# Fitting a minibinder to a SufE family protein

A methionine on one of the target's helices sits at the heart of this site, with an aromatic ring and aliphatic side chains from the binder gathered around it. The target is a SufE family protein from Bacteroidales, and the binder is a helical miniprotein of 74 residues. All structures here are models, and every verdict on binding is a prediction drawn from them, not a measurement.

Target sequence: MSLIDEREAEIIEEFSFSDDWLDIYQLIIDKGNDGAGIDARYKDDSHLIEGCQSKVWVNAEMVDGKVYYQGESNTEIVNGIVSILVYILSGNEPQDILDAKLTFIDKIGLQEHLTPTRSNGMLAMIKQMRLYAMAFAAQQQK

Starting binder: QSLIEYLFDMGGDSPEFEQVAEALLNSNLTAKELRQLRSEVKKSKGMSKEDKSILLQLIKINIPIAKREEAAQQ

Predicted structure:
């Protein structure tokens, strides 16, 4: 069982406490509030993700063959979403990140309950994180 | 699954997209070469806006990587 699979399972289990979207929504916000955010030096235009209505900054670095993300948003719900993605994906090899199914998105209700704008922003965050992983994987192969 | 195949899963079906993607994934481009490639992608008439967006973001990520490698060799 990969670290990504373990962390997804943890998120899914933690979010199973309620059927009420308002409770799930608040837990997402709490995840953002408890997250490390992003170093202020990366809060610039070059780290902004395209395709998000909220401002979302993402940075990634590779240390000893594993990718570590930082992410933050200026809105609470999007900050929660990026913080969950950072938790699940950080500390993994680029190939594992590229292969991740991210099944938690459907299982905790994000697909059903997010507005189209927020759902598109989440997909843009995932796309950017995968592009980082591709760049690092390519670097390893050169 | 090869890295180029992951890019095709995100978009990109034209010969020009594939050619640029191969350069980004398989060549050791300098920061100067990456900026040149960025200009060529922006000017391209053979790629969709979505395909350009993918490649421009990948170029943007690669420029600081290339700069760091160049500095380490000096």
């Amino acid at each position: 069982m990969s670290l990504i699979d373990e962390r997804e399972a943890e998120i899914i289990e933690e979010f199973s406490f309620s059927d009420d979207w308002l409770d799930i929504y608040q837990l997402i916000i709490d995840k953002g509030n408890d997250g490390a955010g992003i170093d202020a030096r990366y809060k610039d235009d070059s780290h902004l993700i395209e395709g998000c209505q909220s401002k979302v900054w993402v940075n990634a670095e590779m240390v000893d063959g594993k990718v570590y993300y930082q992410g933050e948003s200026n809105t609470e719900i999007v900050n929660g979403i990026v913080s969950i993605l950072v938790y699940i994906l950080s500390g993994n090899e680029p190939q594992d990140i590229l292969d991740a199914k991210l099944t938690f998105i459907d299982k905790i209700g994000l697909q059903e309950h997010l507005t189209p704008t927020r759902s598109n922003g989440m997909l843009a965050m995932i796309k950017q994180m995968r592009l980082y992983a591709m760049a690092f994987a390519a670097q390893q192969q050169k | 699954q090869s890295l180029i195949e992951y890019l095709f899963d995100m978009g990109g079906d034209s010969p020009e997209f594939e050619q640029v993607a191969e350069a980004l994934l398989n060549s050791n481009l300098t920061a100067k070469e990456l900026r040149q490639l960025r200009s060529e992608v922006k000017k391209s008439k053979g790629m969709s806006k979505e395909d350009k967006s993918i490649l421009l973001q990948l170029i943007k990520i690669n420029i600081p990587i290339a700069k760091r490698e160049e500095a380490a060799q000096q």

Binder helix 1 lays Y6, L7 and M10 against that methionine, M134. Helix 2 and the following loop reach target A138 and K142, while helix 4 runs from target E50 and S46 across L131 and Y132 to F136 and Q139.

## The flanks at target E50 and K142

The first trial, L24V/Q57E, scores far below the starting design. Binder Q57 hydrogen-bonds to target E50, whereas glutamate puts a negative charge beside that carboxylate, a likely repulsion. Meanwhile, binder positions 24 and 27 lose their backbone hydrogen bonds to target K142. Either edit could be responsible, and neither is kept.

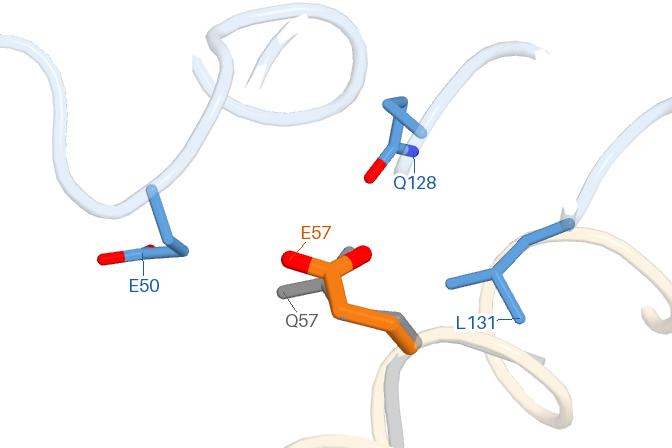
Q57E, with the old side chain gray, the new one orange, and target E50, Q128 and L131 blue. Here and below, any dashes link polar atoms that lie close in one sampled model; the discussion ignores those that don't recur across predictions.

## Helices 1 and 2 around target M134

Y6K/S53E comes out far behind in the prediction. Binder Y6 rests against target Q95, L98 and M134 and hydrogen-bonds to Q95 and D99; lysine only grazes this patch. Binder E53 loses the serine's faint contact with target E50 and K127, and the bond from binder Q57 to target E50 also goes, so the blame cannot be assigned.

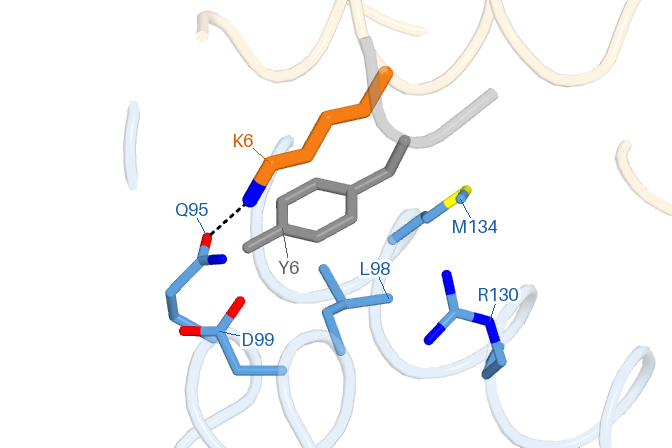
Y6K beside target Q95, L98, D99 and M134.

With Y6R alone, predicted affinity is about unchanged. Arginine stays against target L98, hydrogen-bonds to its backbone and forms a salt bridge with D99. Its long stem and charged tip appear to make up for the ring and hydroxyl, but without a gain, tyrosine stays.

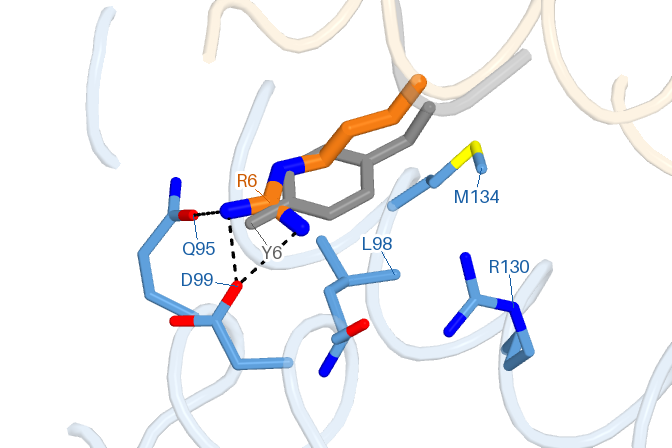
Y6R with target Q95, L98 and D99.

M10F/S27K also scores level with the start and is not adopted. Phenylalanine covers target K127, L131 and M134 as methionine does and adds R130, which gains a salt bridge to binder D9. Binder K27 preserves the backbone bond to target K142, but Q57 loses its bond to target E50. The extra contacts bring no net benefit.

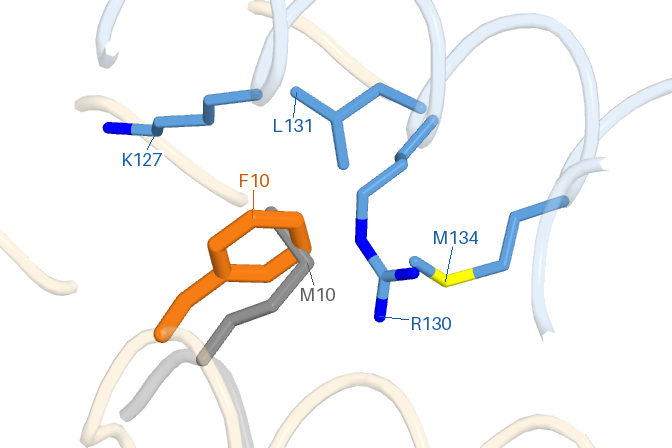
M10F among target K127, R130, L131 and M134.

L3F/L25F underperforms by a wide margin in silico. Binder F3 keeps target A137 and Q141 but exchanges A138 for Q95 and L98, while F25 adds target M134 to its contact with A138. Binder L58 shifts from target A135 to L131. The rings may be too bulky for the helices to seat well, though the contacts alone do not explain the loss.

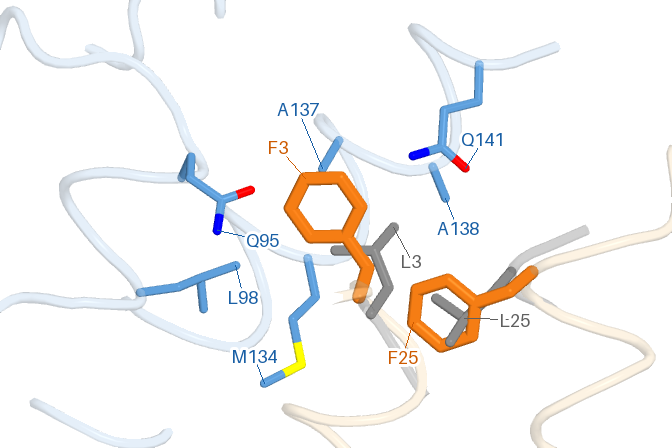
L3F and L25F around target L98, M134, A137 and A138.

L25I/S27K comes out ahead in the prediction and becomes the best design so far. Isoleucine only brushes target A138, where leucine makes fuller contact, and binder K27 holds the same backbone bond to target K142 as serine. Binder Y6 also loses some packing with target Q95. Nothing here clearly accounts for the gain, and both edits go forward together.

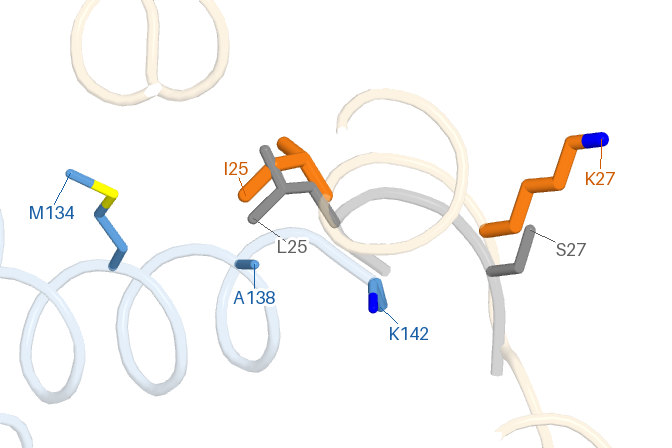
L25I and S27K near target M134, A138 and K142.

## Helix 4 along target F136 and Q139

E50Q/I65E is computed to be strongly unfavorable. The binder's own residue 50 makes no lasting contact in either form. Binder I65 lies against target F136 and Q139, but glutamate keeps only Q139; binder L58 also leaves target A135, and binder E69 loses its bond to Q139. A charge facing the phenyl ring is a plausible cause, though it is not isolated.

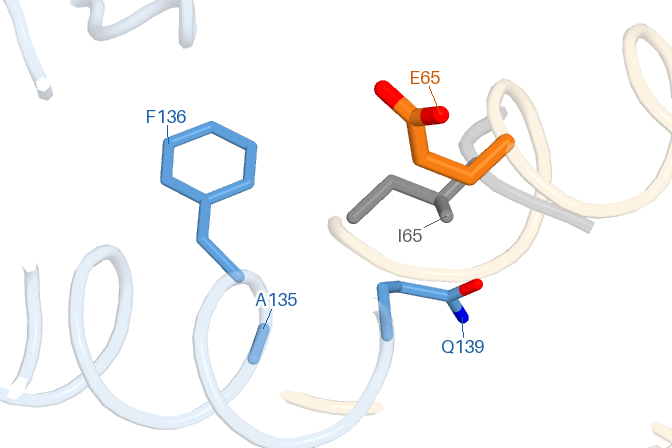
I65E facing target A135, F136 and Q139.

Predicted affinity decreases sharply with Q57E/I65V as well. Binder residue 57 trades its hydrogen bond to target E50 for one to Q128. The shorter valine no longer reaches target F136, and binder E69 again lets go of target Q139. Both replacements of I65 thus give up the same contacts, each alongside another edit.

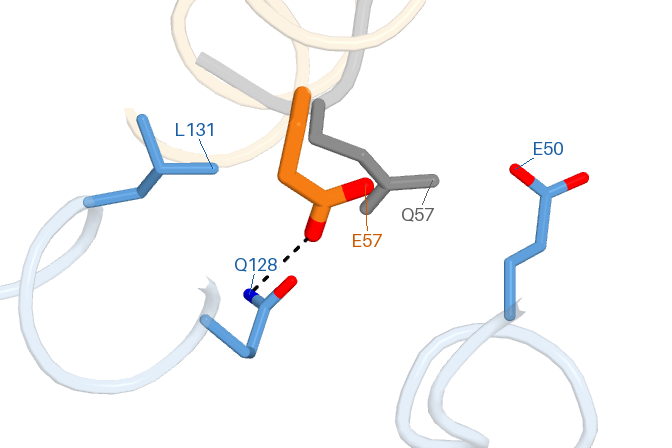
Q57E between target E50, Q128 and L131.

## Helices 1 and 2, from target D99 to A138

L7M leaves the prediction essentially where it is, so leucine remains. Both side chains lean on target M134, which suggests that either of these similarly sized hydrophobic residues will serve.

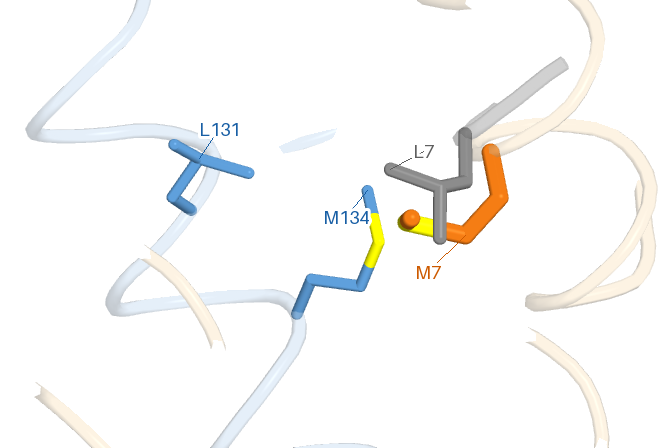
L7M next to target L131 and M134.

Y6F scores below the best design so far. The ring still meets target L98, but removing the hydroxyl removes the hydrogen bonds to target Q95 and D99. Since that is the only chemical difference, the polar tip probably contributes something that packing alone cannot supply.

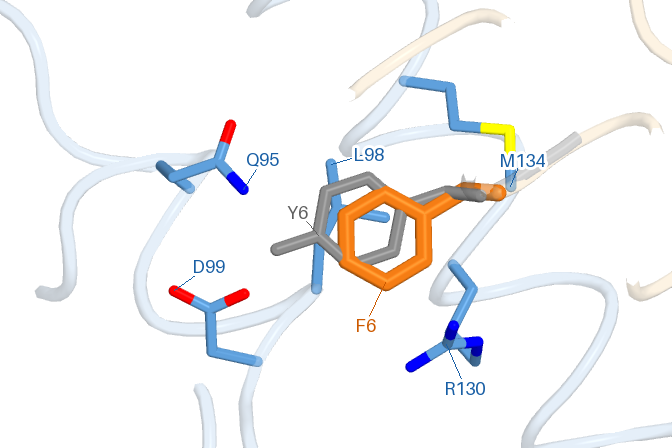
Y6F with target Q95, L98 and D99.

I25T/E50L falls far behind in silico. The model no longer places the binder reliably, so there are no new contacts to read. Beforehand, binder I25 only skims target A138 and K142, and binder E50 has no persistent partner on the target. Changing the polarity of both might disturb the binder's own fold, but that is conjecture.

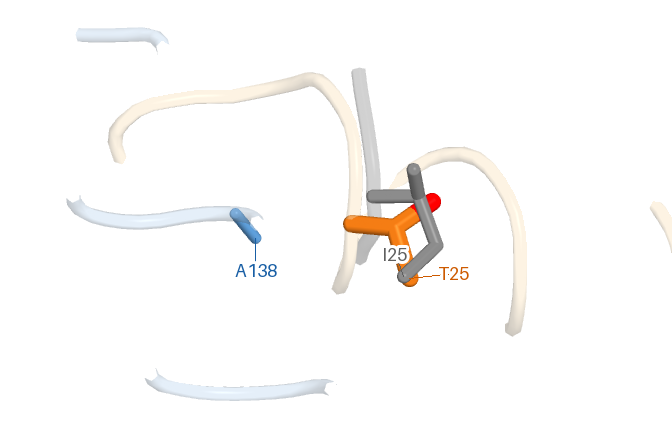
I25T and target A138.

## Target Q141 and the rim around target S46

L3T/K60T outperforms the best design so far in silico, and both edits are carried forward. Binder L3 offers only nonpolar contact to target A137, A138 and Q141; threonine sits against M134 and A137 and hydrogen-bonds to Q141. Binder T60 touches target S46 in place of lysine's bond to its backbone, and binder Y6 regains packing with target Q95. A small polar residue seems suited to position 3, although this trial cannot divide the credit.

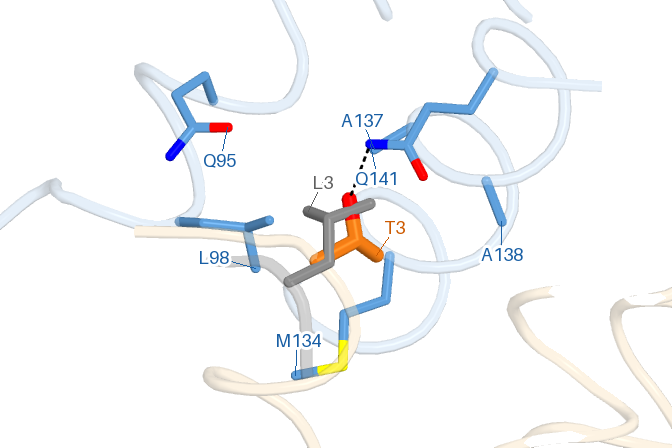
L3T beside target M134, A137, A138 and Q141.

Q57R makes no appreciable difference to the prediction and is not kept. Arginine gives up glutamine's bond to target E50 and its contact with L131, reaching the backbone of target L48 instead. The bond to E50 therefore looks replaceable.

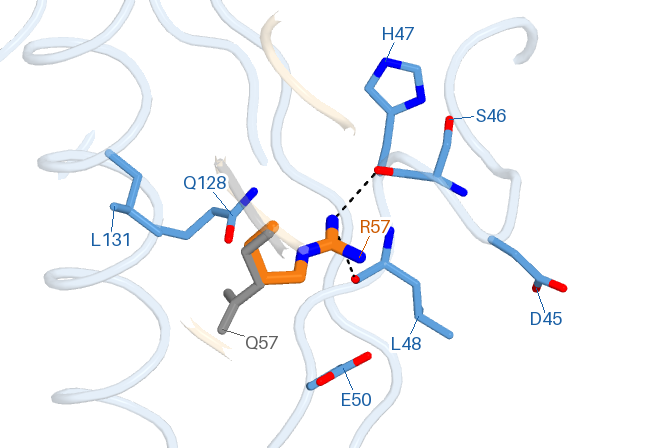
Q57R near target L48, E50 and L131.

With P64I, predicted affinity increases, giving a new best design so far. Proline makes no sustained contact, whereas isoleucine settles against target S46 and H47. Binder R68 now hydrogen-bonds to target N59 and the backbone of A60, and binder T3 reaches target A138, although binder S53 loses a bond to target E50. The gain may reflect both added nonpolar contact and a more regular helix 4, since proline lacks the amide hydrogen that helices use.

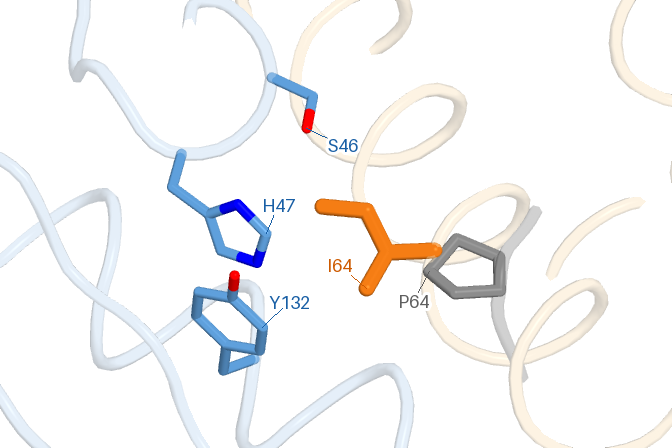
P64I with target S46, H47 and Y132.

T60K, which restores the original lysine, scores about the same, and threonine stays. Lysine keeps contact with target S46 and adds bonds to the backbones of target D45 and L48, plus a salt bridge with E50. The cost of ordering and desolvating a flexible side chain may cancel these. The tie also hints that L3T drives the earlier paired gain, though the background now includes I64.

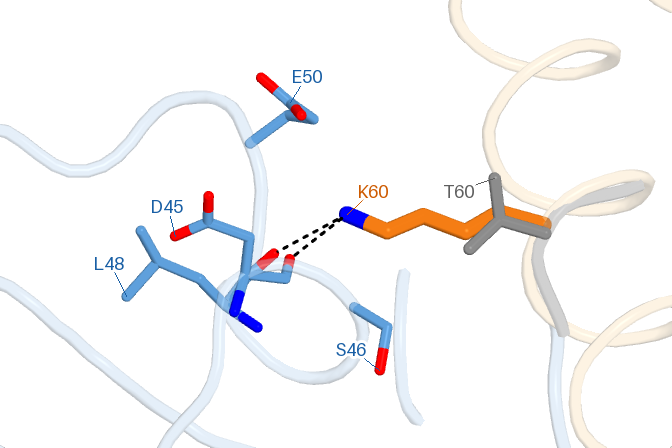
T60K among target D45, S46, L48 and E50.

## Polar contacts around the perimeter

Y6Q is computed to be unfavorable. Glutamine hydrogen-bonds to target D99 and R130, but loses the bond to Q95 and the ring's contacts with Q95, L98 and M134. Binder T3 also comes away from target A137, A138 and Q141. Taken with the other replacements, this suggests that position 6 needs packing against L98 and a polar link to D99 together, as tyrosine and arginine provide.

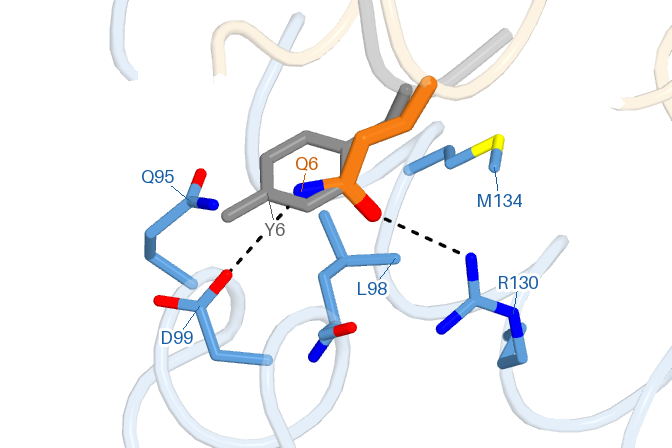
Y6Q beside target L98, D99, R130 and M134.

L24V/R68Q scores far below the best design so far. Binder Q68 retains the bond to the backbone of target A60 but loses N59. As in the first trial, binder positions 24 and 27 both release target K142, and here T3 also leaves target A137 and A138. Valine's branching near the backbone may distort the end of helix 2, but L24V is never tested alone.

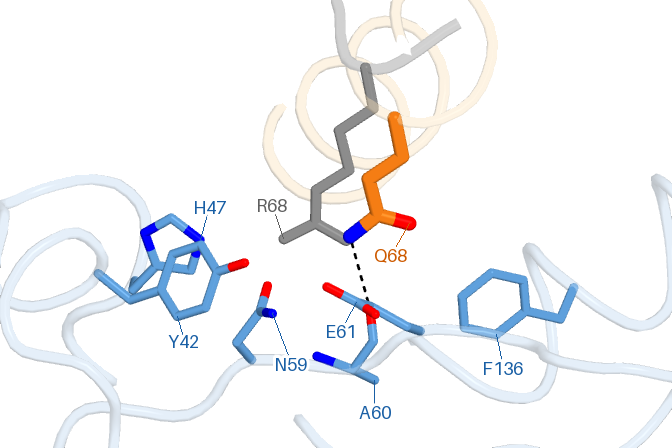
R68Q near target N59, A60 and E61.

Q57E by itself comes out far behind in the prediction. In this background, glutamine lies against target E50 and L131; glutamate loses L131 and stays close to the like charge of E50. The side chains are nearly the same size and arginine is tolerated, so repulsion is the likeliest explanation. This edit could also account for much of the loss in the earlier pairs containing it.

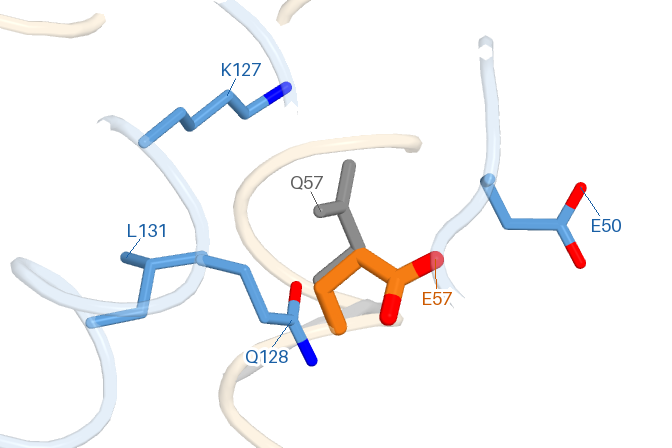
Q57E with target E50, K127, Q128 and L131.

## The whole interface

The best design overall carries L3T/L25I/S27K/K60T/P64I. It scores far above the start, and its interface is predicted with confidence.

Final binder: QSTIEYLFDMGGDSPEFEQVAEALINKNLTAKELRQLRSEVKKSKGMSKEDKSILLQLITINIIIAKREEAAQQ

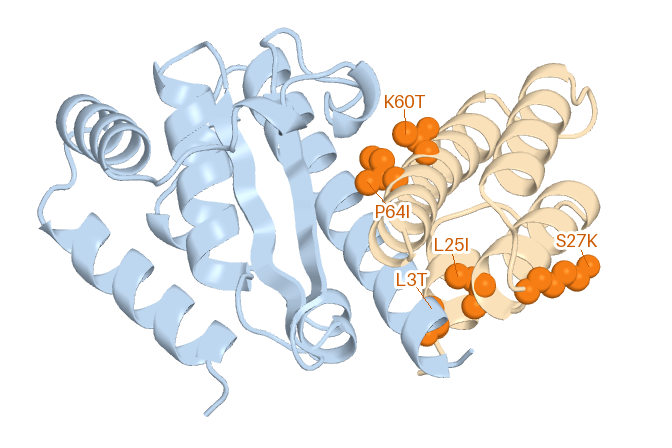
The final complex, with the target pale blue, the binder pale orange and the side chains that differ from the start as orange spheres.

The predictions favor a hydrophobic face over target L131, Y132, M134 and F136, supplied by binder L7, M10, L58, I61 and I65. Binder position 6 does best with a side chain that both covers target L98 and bonds to D99, meaning tyrosine or arginine. Threonine appears to suit position 3 beside target Q141, and isoleucine is preferred to proline at 64, where it meets target S46 and H47. Position 60 accepts threonine or lysine, and 57 takes glutamine or arginine.

The clearest thing to avoid, in these models, is a negative charge at binder position 57 next to target E50, followed by a residue at 6 that does only half the job. On the weaker evidence of paired edits, the predictions also favor keeping binder L24 and the backbone bonds to target K142, I65 against target F136 and R68 near target N59, with an aliphatic residue at 25 and no pair of bulky rings at 3 and 25.